# Minibinder variants against a pyridoxamine 5'-phosphate oxidase domain protein

A tryptophan on a β-strand marked this binding site, amid valines and a rim of lysines and arginines. The target was a pyridoxamine 5'-phosphate oxidase N-terminal domain-containing protein, and the binder was a 63-residue minibinder with two helices. All structures and binding outcomes here were predicted by computation, and none came from an experiment.

Target sequence: MALSEVERLSAGKYLLLTTFRKDGTPVPTPVWVARDGELLVVWTVAGSGKVKRLRRDDTVELAPCDVKGNPTGDPVPGRARLLDAAGTESARHLITRKYPVTGRLLVWGSRVRRGSKGTIGIAIEPGVA

Starting binder: SPSFEDIIRAIMRNFYRFMANTFRRLYDFFDRYADRDGRARRARDFAEDRYYIYMELEDIYDP

Structure prediction before any mutation:
Amino acid sequence: MALSEVERLSAGKYLLLTTFRKDGTPVPTPVWVARDGELLVVWTVAGSGKVKRLRRDDTVELAPCDVKGNPTGDPVPGRARLLDAAGTESARHLITRKYPVTGRLLVWGSRVRRGSKGTIGIAIEPGVA
Amino acid sequence: SPSFEDIIRAIMRNFYRFMANTFRRLYDFFDRYADRDGRARRARDFAEDRYYIYMELEDIYDP
């Protein structure tokens, strides 16, 4: 199950990553996704709400989605882990390798001009409640 | 009762959501022609980049 879910969830460009507020309210966010073995990896802004929510609660819901965040397949539960600096660099590499990145690096560069503190990688294990 | 900071954060979130929706609509418009016209494809890609950044900015202000 986990291997086929990793293939399904990383097949497209975007993953709908749902994190949860303190009161349990789901917050879905579309994110670039790549596969790292039996895990999914995401590279995002360290100051974002999804990262704040994951620091408190590592439970997520995962679905494939289009660029607009409309789900294109059934959701599954998962667990997320915030990566250290080395893991963040690995996640950045995987994301930029999978998706050509000239425009996107410029966009991320404007928010992360203060070095590695601006971004963070997330490793996700699907199929774990 | 919301603090002044909470009110400012809500205003910022709503602004970034509006901007994201604006670029999403531009993406949809140019996507119709992107397979046949390189200028439309580049405009679509520009709109997608802006859409993504404004979604990330909106998320900074989400509670």
């Amino acid at each position: 199950m986990a291997l086929s879910e990793v293939e399904r969830l990383s097949a497209g460009k975007y993953l709908l990553l749902t994190t949860f507020r303190k009161d349990g309210t789901p917050v879905p966010t579309p994110v670039w996704v790549a596969r790292d073995g039996e895990l999914l990896v995401v590279w995002t802004v360290a100051g974002s709400g999804k990262v704040k929510r994951l620091r408190r609660d590592d439970t997520v819901e995962l679905a494939p989605c289009d660029v607009k965040g409309n789900p294109t397949g059934d959701p599954v539960p998962g667990r997320a882990r915030l990566l250290d600096a080395a893991g963040t660099e690995s996640a950045r590499h995987l994301i930029t390798r999978k998706y050509p990145v000239t425009g996107r690096l410029l966009v991320w560069g404007s928010r992360v001009r203060r070095g590695s503190k601006g971004t963070i990688g997330i490793a996700i294990e699907p199929g774990v409640a | 009762s919301p603090s002044f900071e909470d009110i400012i954060r809500a205003i910022m979130r709503n602004f970034y959501r509006f901007m994201a929706n604006t670029f999403r609509r531009l993406y949809d418009f140019f996507d119709r022609y992107a397979d046949r016209d390189g200028r439309a494809r580049r405009a679509r890609d520009f709109a997608e980049d802006r859409y993504y950044i404004y979604m990330e900015l909106e998320d900074i202000y989400d509670p």

Each step made one mutation in the template, meaning the best binder up to that point.

## The V67 loop and the T44 site

Step 1 made Y51L in the binder's second helix, where tyrosine had rested against target V67 and K68 and hydrogen-bonded to their backbone. The result was a large predicted gain in binding, and this variant became the template. Leucine touched only V67, while binder Y27 gained contact with target K68 and binder M55 with V67. Binder E56 lost contact with target V45. The smaller side chain probably let its neighbours close around the loop, outweighing the lost hydrogen bonds.

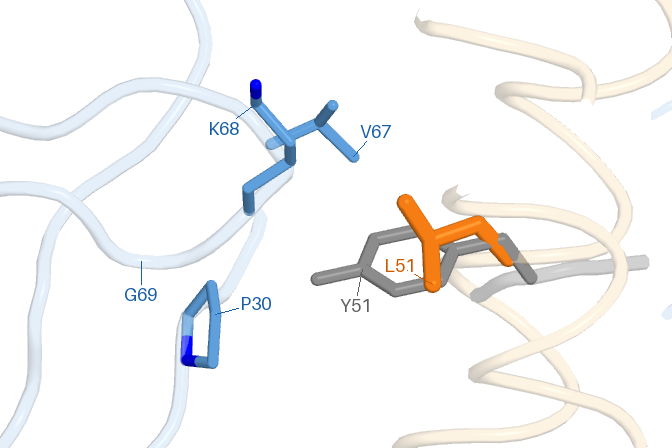
Binder Y51L beside target P30, V67 and K68, with the old side chain in gray, the new one in orange and target residues in blue. These views use one predicted model apiece and draw its polar contacts as dashes; a bond that most other predictions lack is treated as absent in the text.

In step 2, E56K replaced a second-helix glutamate that hydrogen-bonded to target T44, formed a salt bridge with K50 and lay against W108. It was predicted to diminish binding greatly. The lysine bonded to the backbone of target P30 and touched L106, but sat close to K50, and the binder shifted on the target. Turning an attraction into a repulsion likely contributed to the cost.

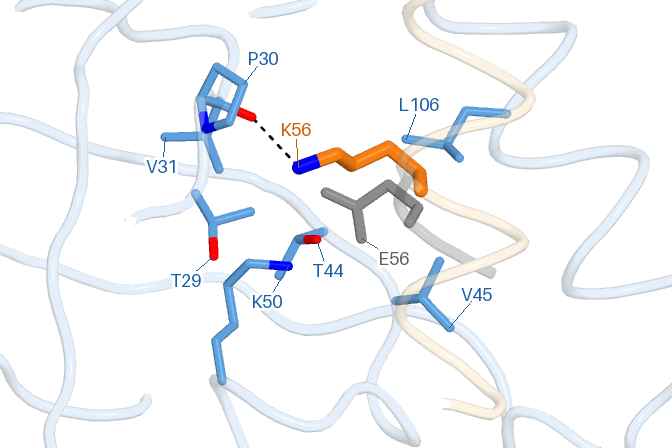
Binder E56K among target P30, T44, K50 and L106.

## The basic rim and the middle of the interface

Step 3 introduced R13T in the first helix, removing an arginine that lay near the like charge of target R21. A predicted loss followed. Threonine made no lasting contact, although the backbone near the binder's C-terminus gained hydrogen bonds to target K52 and R53. These contacts did not explain the loss.

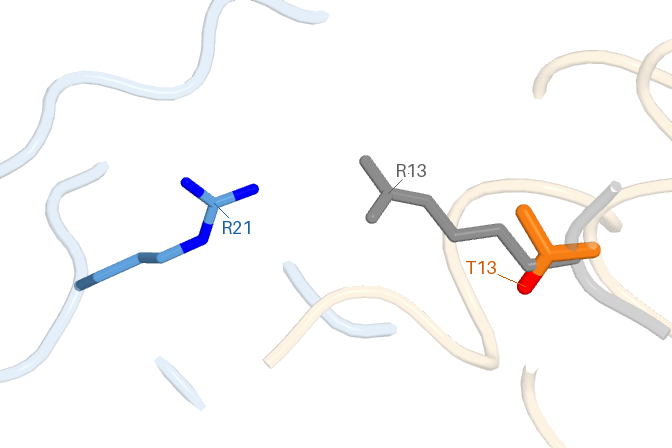
Binder R13T near target R21.

Binder M55, on the second helix, nestled against target P30 and V67, and step 4 changed it with M55W. This mutation was predicted to diminish binding. Tryptophan kept P30 but exchanged V67 for K68. Binder L51 also lost V67, and binder Y52 lost its hydrogen bond to the backbone of target W32. The rigid indole seemed to displace neighbours that flexible methionine had accommodated.

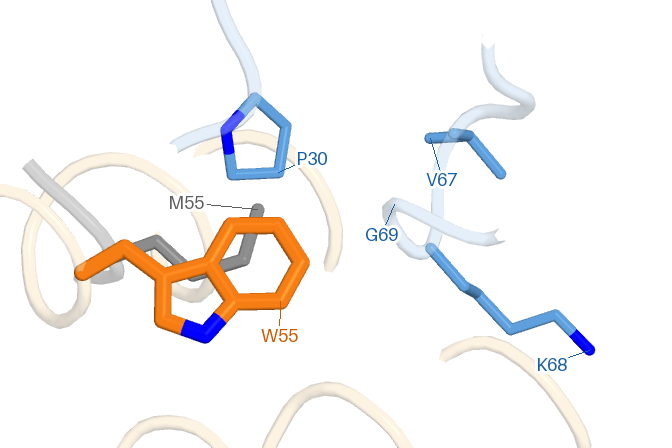
Binder M55W with target P30, V67 and K68.

Step 5 tested L51H, replacing the leucine that leaned on target V67, and gave a predicted loss. Histidine still touched V67 and added a hydrogen bond to its backbone, but binder Y27 and M55 lost the contacts they had gained in step 1. As with tyrosine, a polar ring here apparently came at the expense of the surrounding packing.

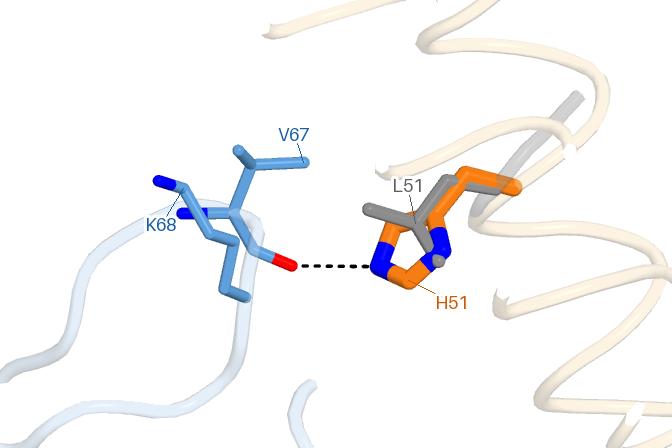
Binder L51H next to target V67 and K68.

Step 6, E56D, shortened the glutamate that reached target T44, K50 and W108. Binding was predicted to diminish. Aspartate carried the same charge but held none of those contacts steadily, which suggested that the carboxylate needed glutamate's extra methylene to reach its partners.

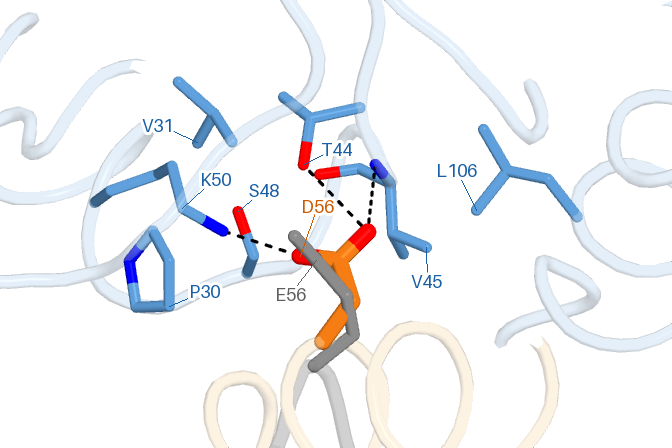
Binder E56D with target T44, V45 and K50.

## The binder's first helix

Binder R9 sat near the positive charge of target K52, and step 7 made R9K. Predicted binding was essentially unchanged, so the template kept arginine. Lysine had no persistent partner, hinting that the original repulsion mattered little.

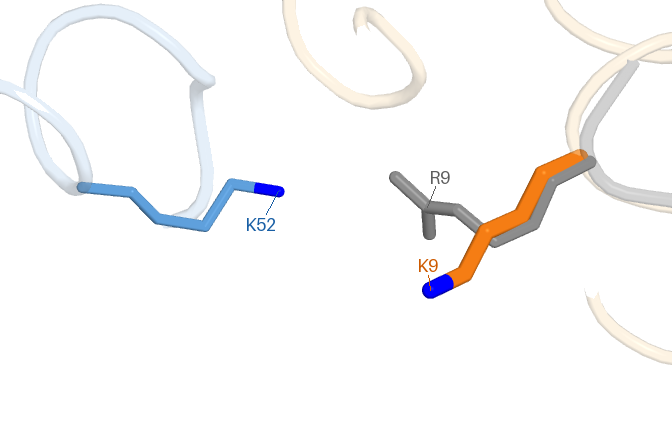
Binder R9K near target K52.

Step 8 used R9Q to neutralize that same arginine near target K52. It brought neither a predicted gain nor a loss, and was not carried forward. Glutamine made no stable contact. Elsewhere, binder D49 and I53 picked up target T102, while binder Y27 lost target K68. Position 9 appeared to be peripheral, whether charged or neutral.

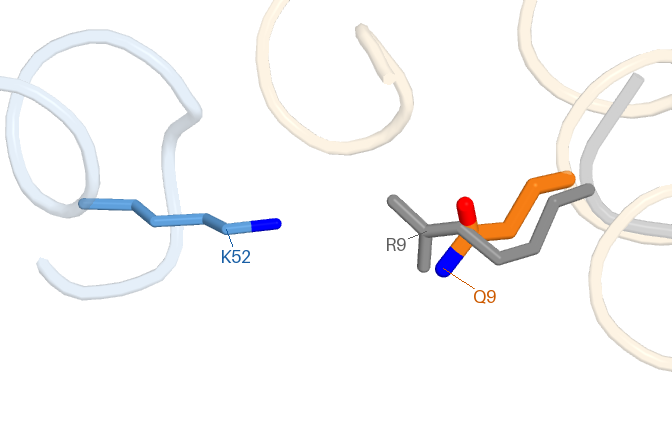
Binder R9Q alongside target K52.

In step 9, Y27S removed a ring that covered target V67 and K68. The predicted loss was large. Serine only grazed K68, and was probably too short and polar to bury the valine and the aliphatic stem of the lysine as tyrosine had.

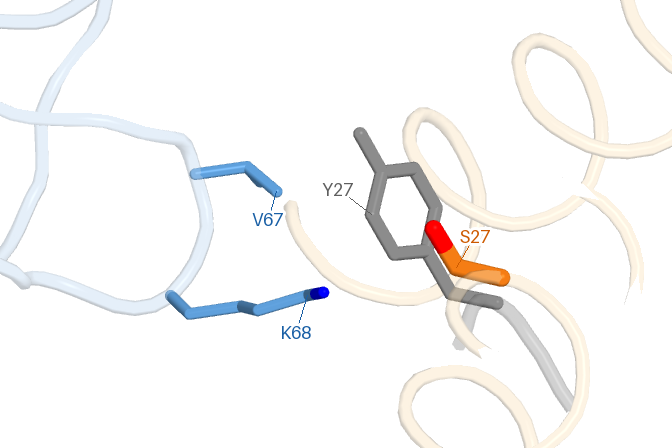
Binder Y27S facing target V67 and K68.

## The second helix along the target's strands

Step 10 made I60N near the end of the second helix, where isoleucine contacted target V45. It was predicted to diminish binding. Asparagine hydrogen-bonded to target R113 and the backbone of S48 instead. Such bonds compete with water, and they likely failed to repay the lost hydrophobic contact.

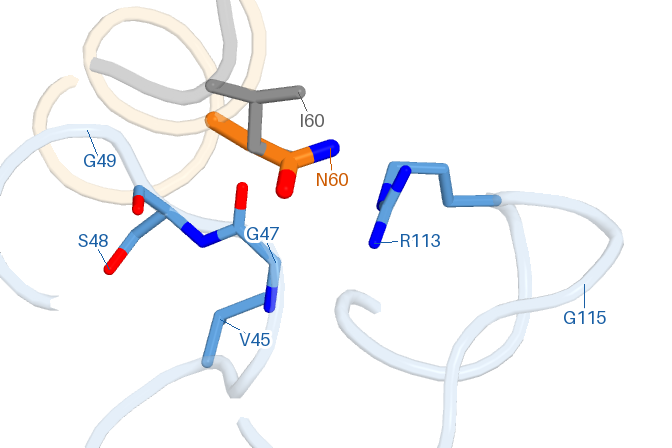
Binder I60N among target V45, S48 and R113.

Step 11 made D49L, replacing an aspartate that lay against target R104 and formed a salt bridge with it. The mutation was predicted to boost binding and joined Y51L in the template. Leucine stayed against R104 and also reached target W32, while binder I60 gained contact with target S48. Covering the indole and the arginine's nonpolar stem was plausibly worth more than the ion pair.

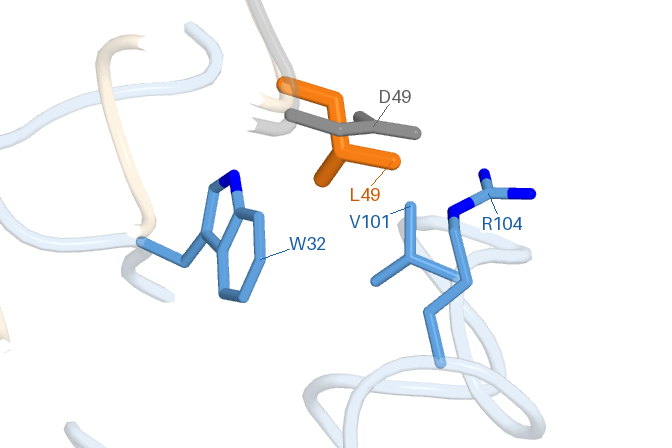
Binder D49L with target W32, V101 and R104.

Binder Y52 fitted against target Y14, V31 and W32 and hydrogen-bonded to the W32 backbone. Step 12 enlarged it with Y52W, for a large predicted loss. Tryptophan retained Y14 and W32 but lost V31 and the hydrogen bond, and binder E48 no longer packed against target Y14. The site seemed to suit both tyrosine's narrower ring and the placement of its hydroxyl.

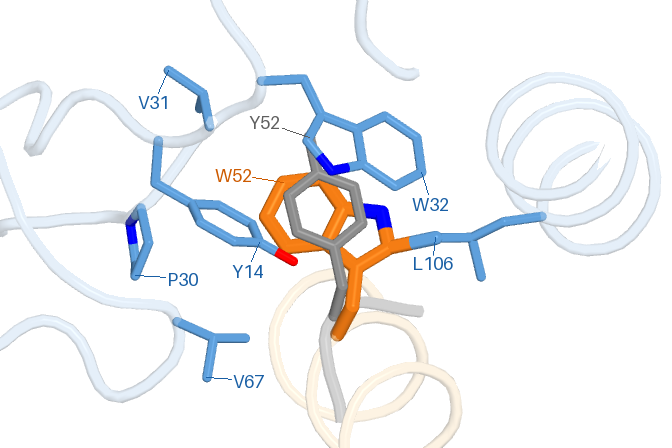
Binder Y52W among target Y14, V31 and W32.

Step 13, L51Y, returned the starting tyrosine to the place where leucine touched target V67, now with L49 present in the binder. Binding was predicted to diminish sharply. Tyrosine contacted V67 and K68 without its earlier hydrogen bonds, and binder M55 lost both target P30 and V67. Together with steps 1 and 5, this suggested that leucine helped by leaving room for M55.

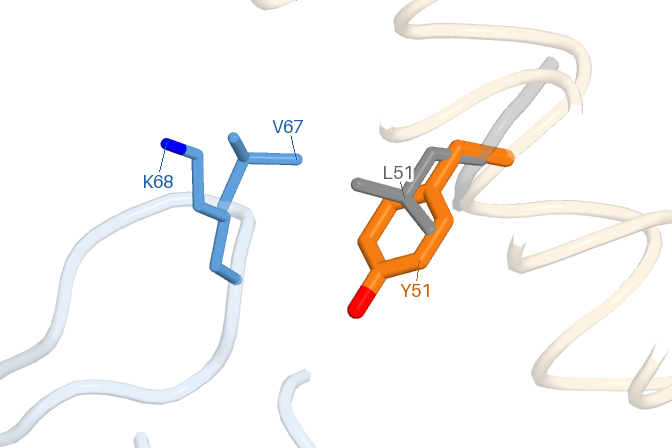
Binder L51Y beside target V67 and K68.

## The target's R21, K50 and R53 patch

In the binder's C-terminal loop, D62 formed salt bridges with target R21 and R53. Step 14 made D62N, which left predicted binding about level, and the template stayed as it was. Asparagine hydrogen-bonded to R21 and, through its backbone, to R53, while the backbone of binder P63 bonded to both. These neutral interactions may have compensated for the missing charge.

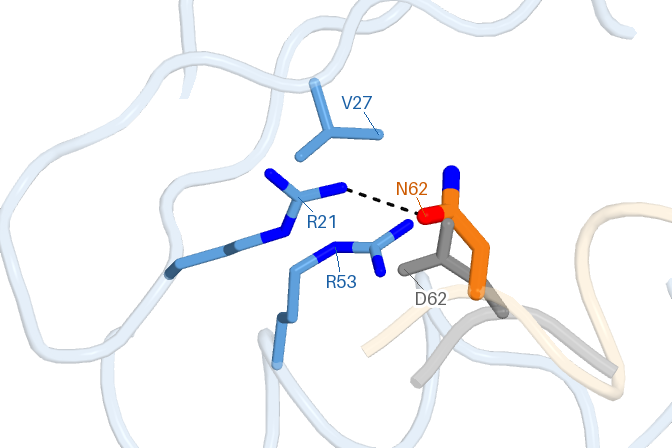
Binder D62N with target R21, V27 and R53.

Step 15 applied E56W to the glutamate that bonded to target T44 and paired with K50. A large predicted loss resulted. Tryptophan lay against target T44 and V45 but made neither polar interaction. Binder D59 also lost a hydrogen bond to the backbone of target G49, and binder D62 its salt bridge with target R53. Every replacement for E56 had given up the bonds to T44 and K50, the likeliest shared cause of their losses.

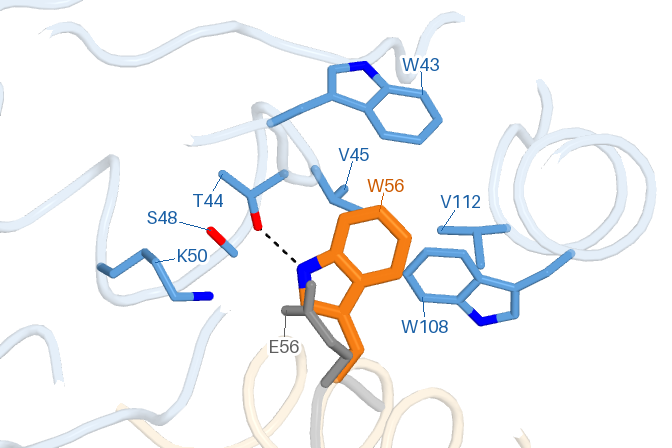
Binder E56W among target T44, V45, K50 and W108.

Step 16, D62W, replaced the aspartate that bridged target R21 and R53, and was predicted to diminish binding. Tryptophan only brushed target R21, G49 and R53. Unlike asparagine, it apparently offered too little polar contact to make up for the salt bridges.

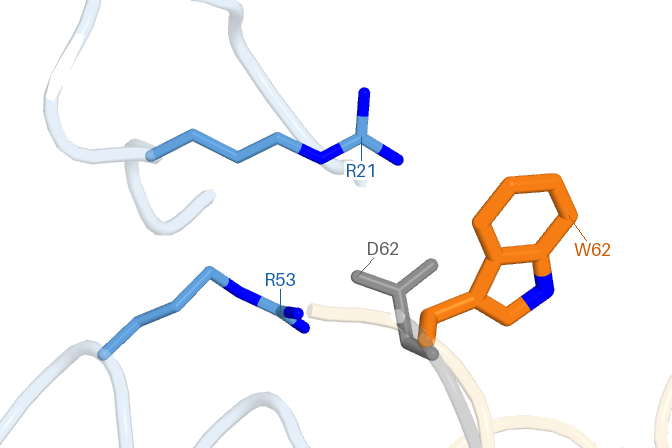
Binder D62W near target R21 and R53.

## The whole interface

The best design carried Y51L and D49L. It showed a large predicted gain in binding over the start, and its interface was modelled with confidence.

Best binder: SPSFEDIIRAIMRNFYRFMANTFRRLYDFFDRYADRDGRARRARDFAELRLYIYMELEDIYDP

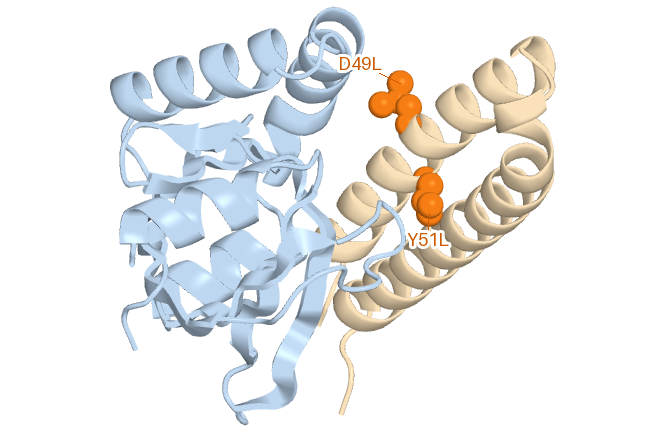
The whole complex, with the target in pale blue, the binder in pale orange and the side chains from D49L and Y51L as orange spheres.

The predictions favored a closely fitted, largely hydrophobic centre. Around target V67 and K68, that meant the ring of binder Y27, a compact aliphatic L51 and a flexible M55. At target W32, it meant a nonpolar L49 and a Y52 that could both pack and bond to the backbone. Against target V45, hydrophobic I60 was preferred to a polar amide.

At the basic patch, the predictions favored binder E56, with the charge and reach to engage target T44 and K50, and a small polar residue at 62, either aspartate or asparagine. Binder D28, E48 and D59 also formed salt bridges with the target, but were never varied. Binder position 9 accepted arginine, lysine or glutamine, while position 13 preferred arginine to threonine for no evident reason.

The models argued against tryptophan at binder positions 52, 55, 56 and 62, polar rings at 51, serine at 27, and a shortened or positive side chain at 56. At binder positions 49, 51 and 60, they favored well-fitted nonpolar packing over an extra hydrogen bond or salt bridge.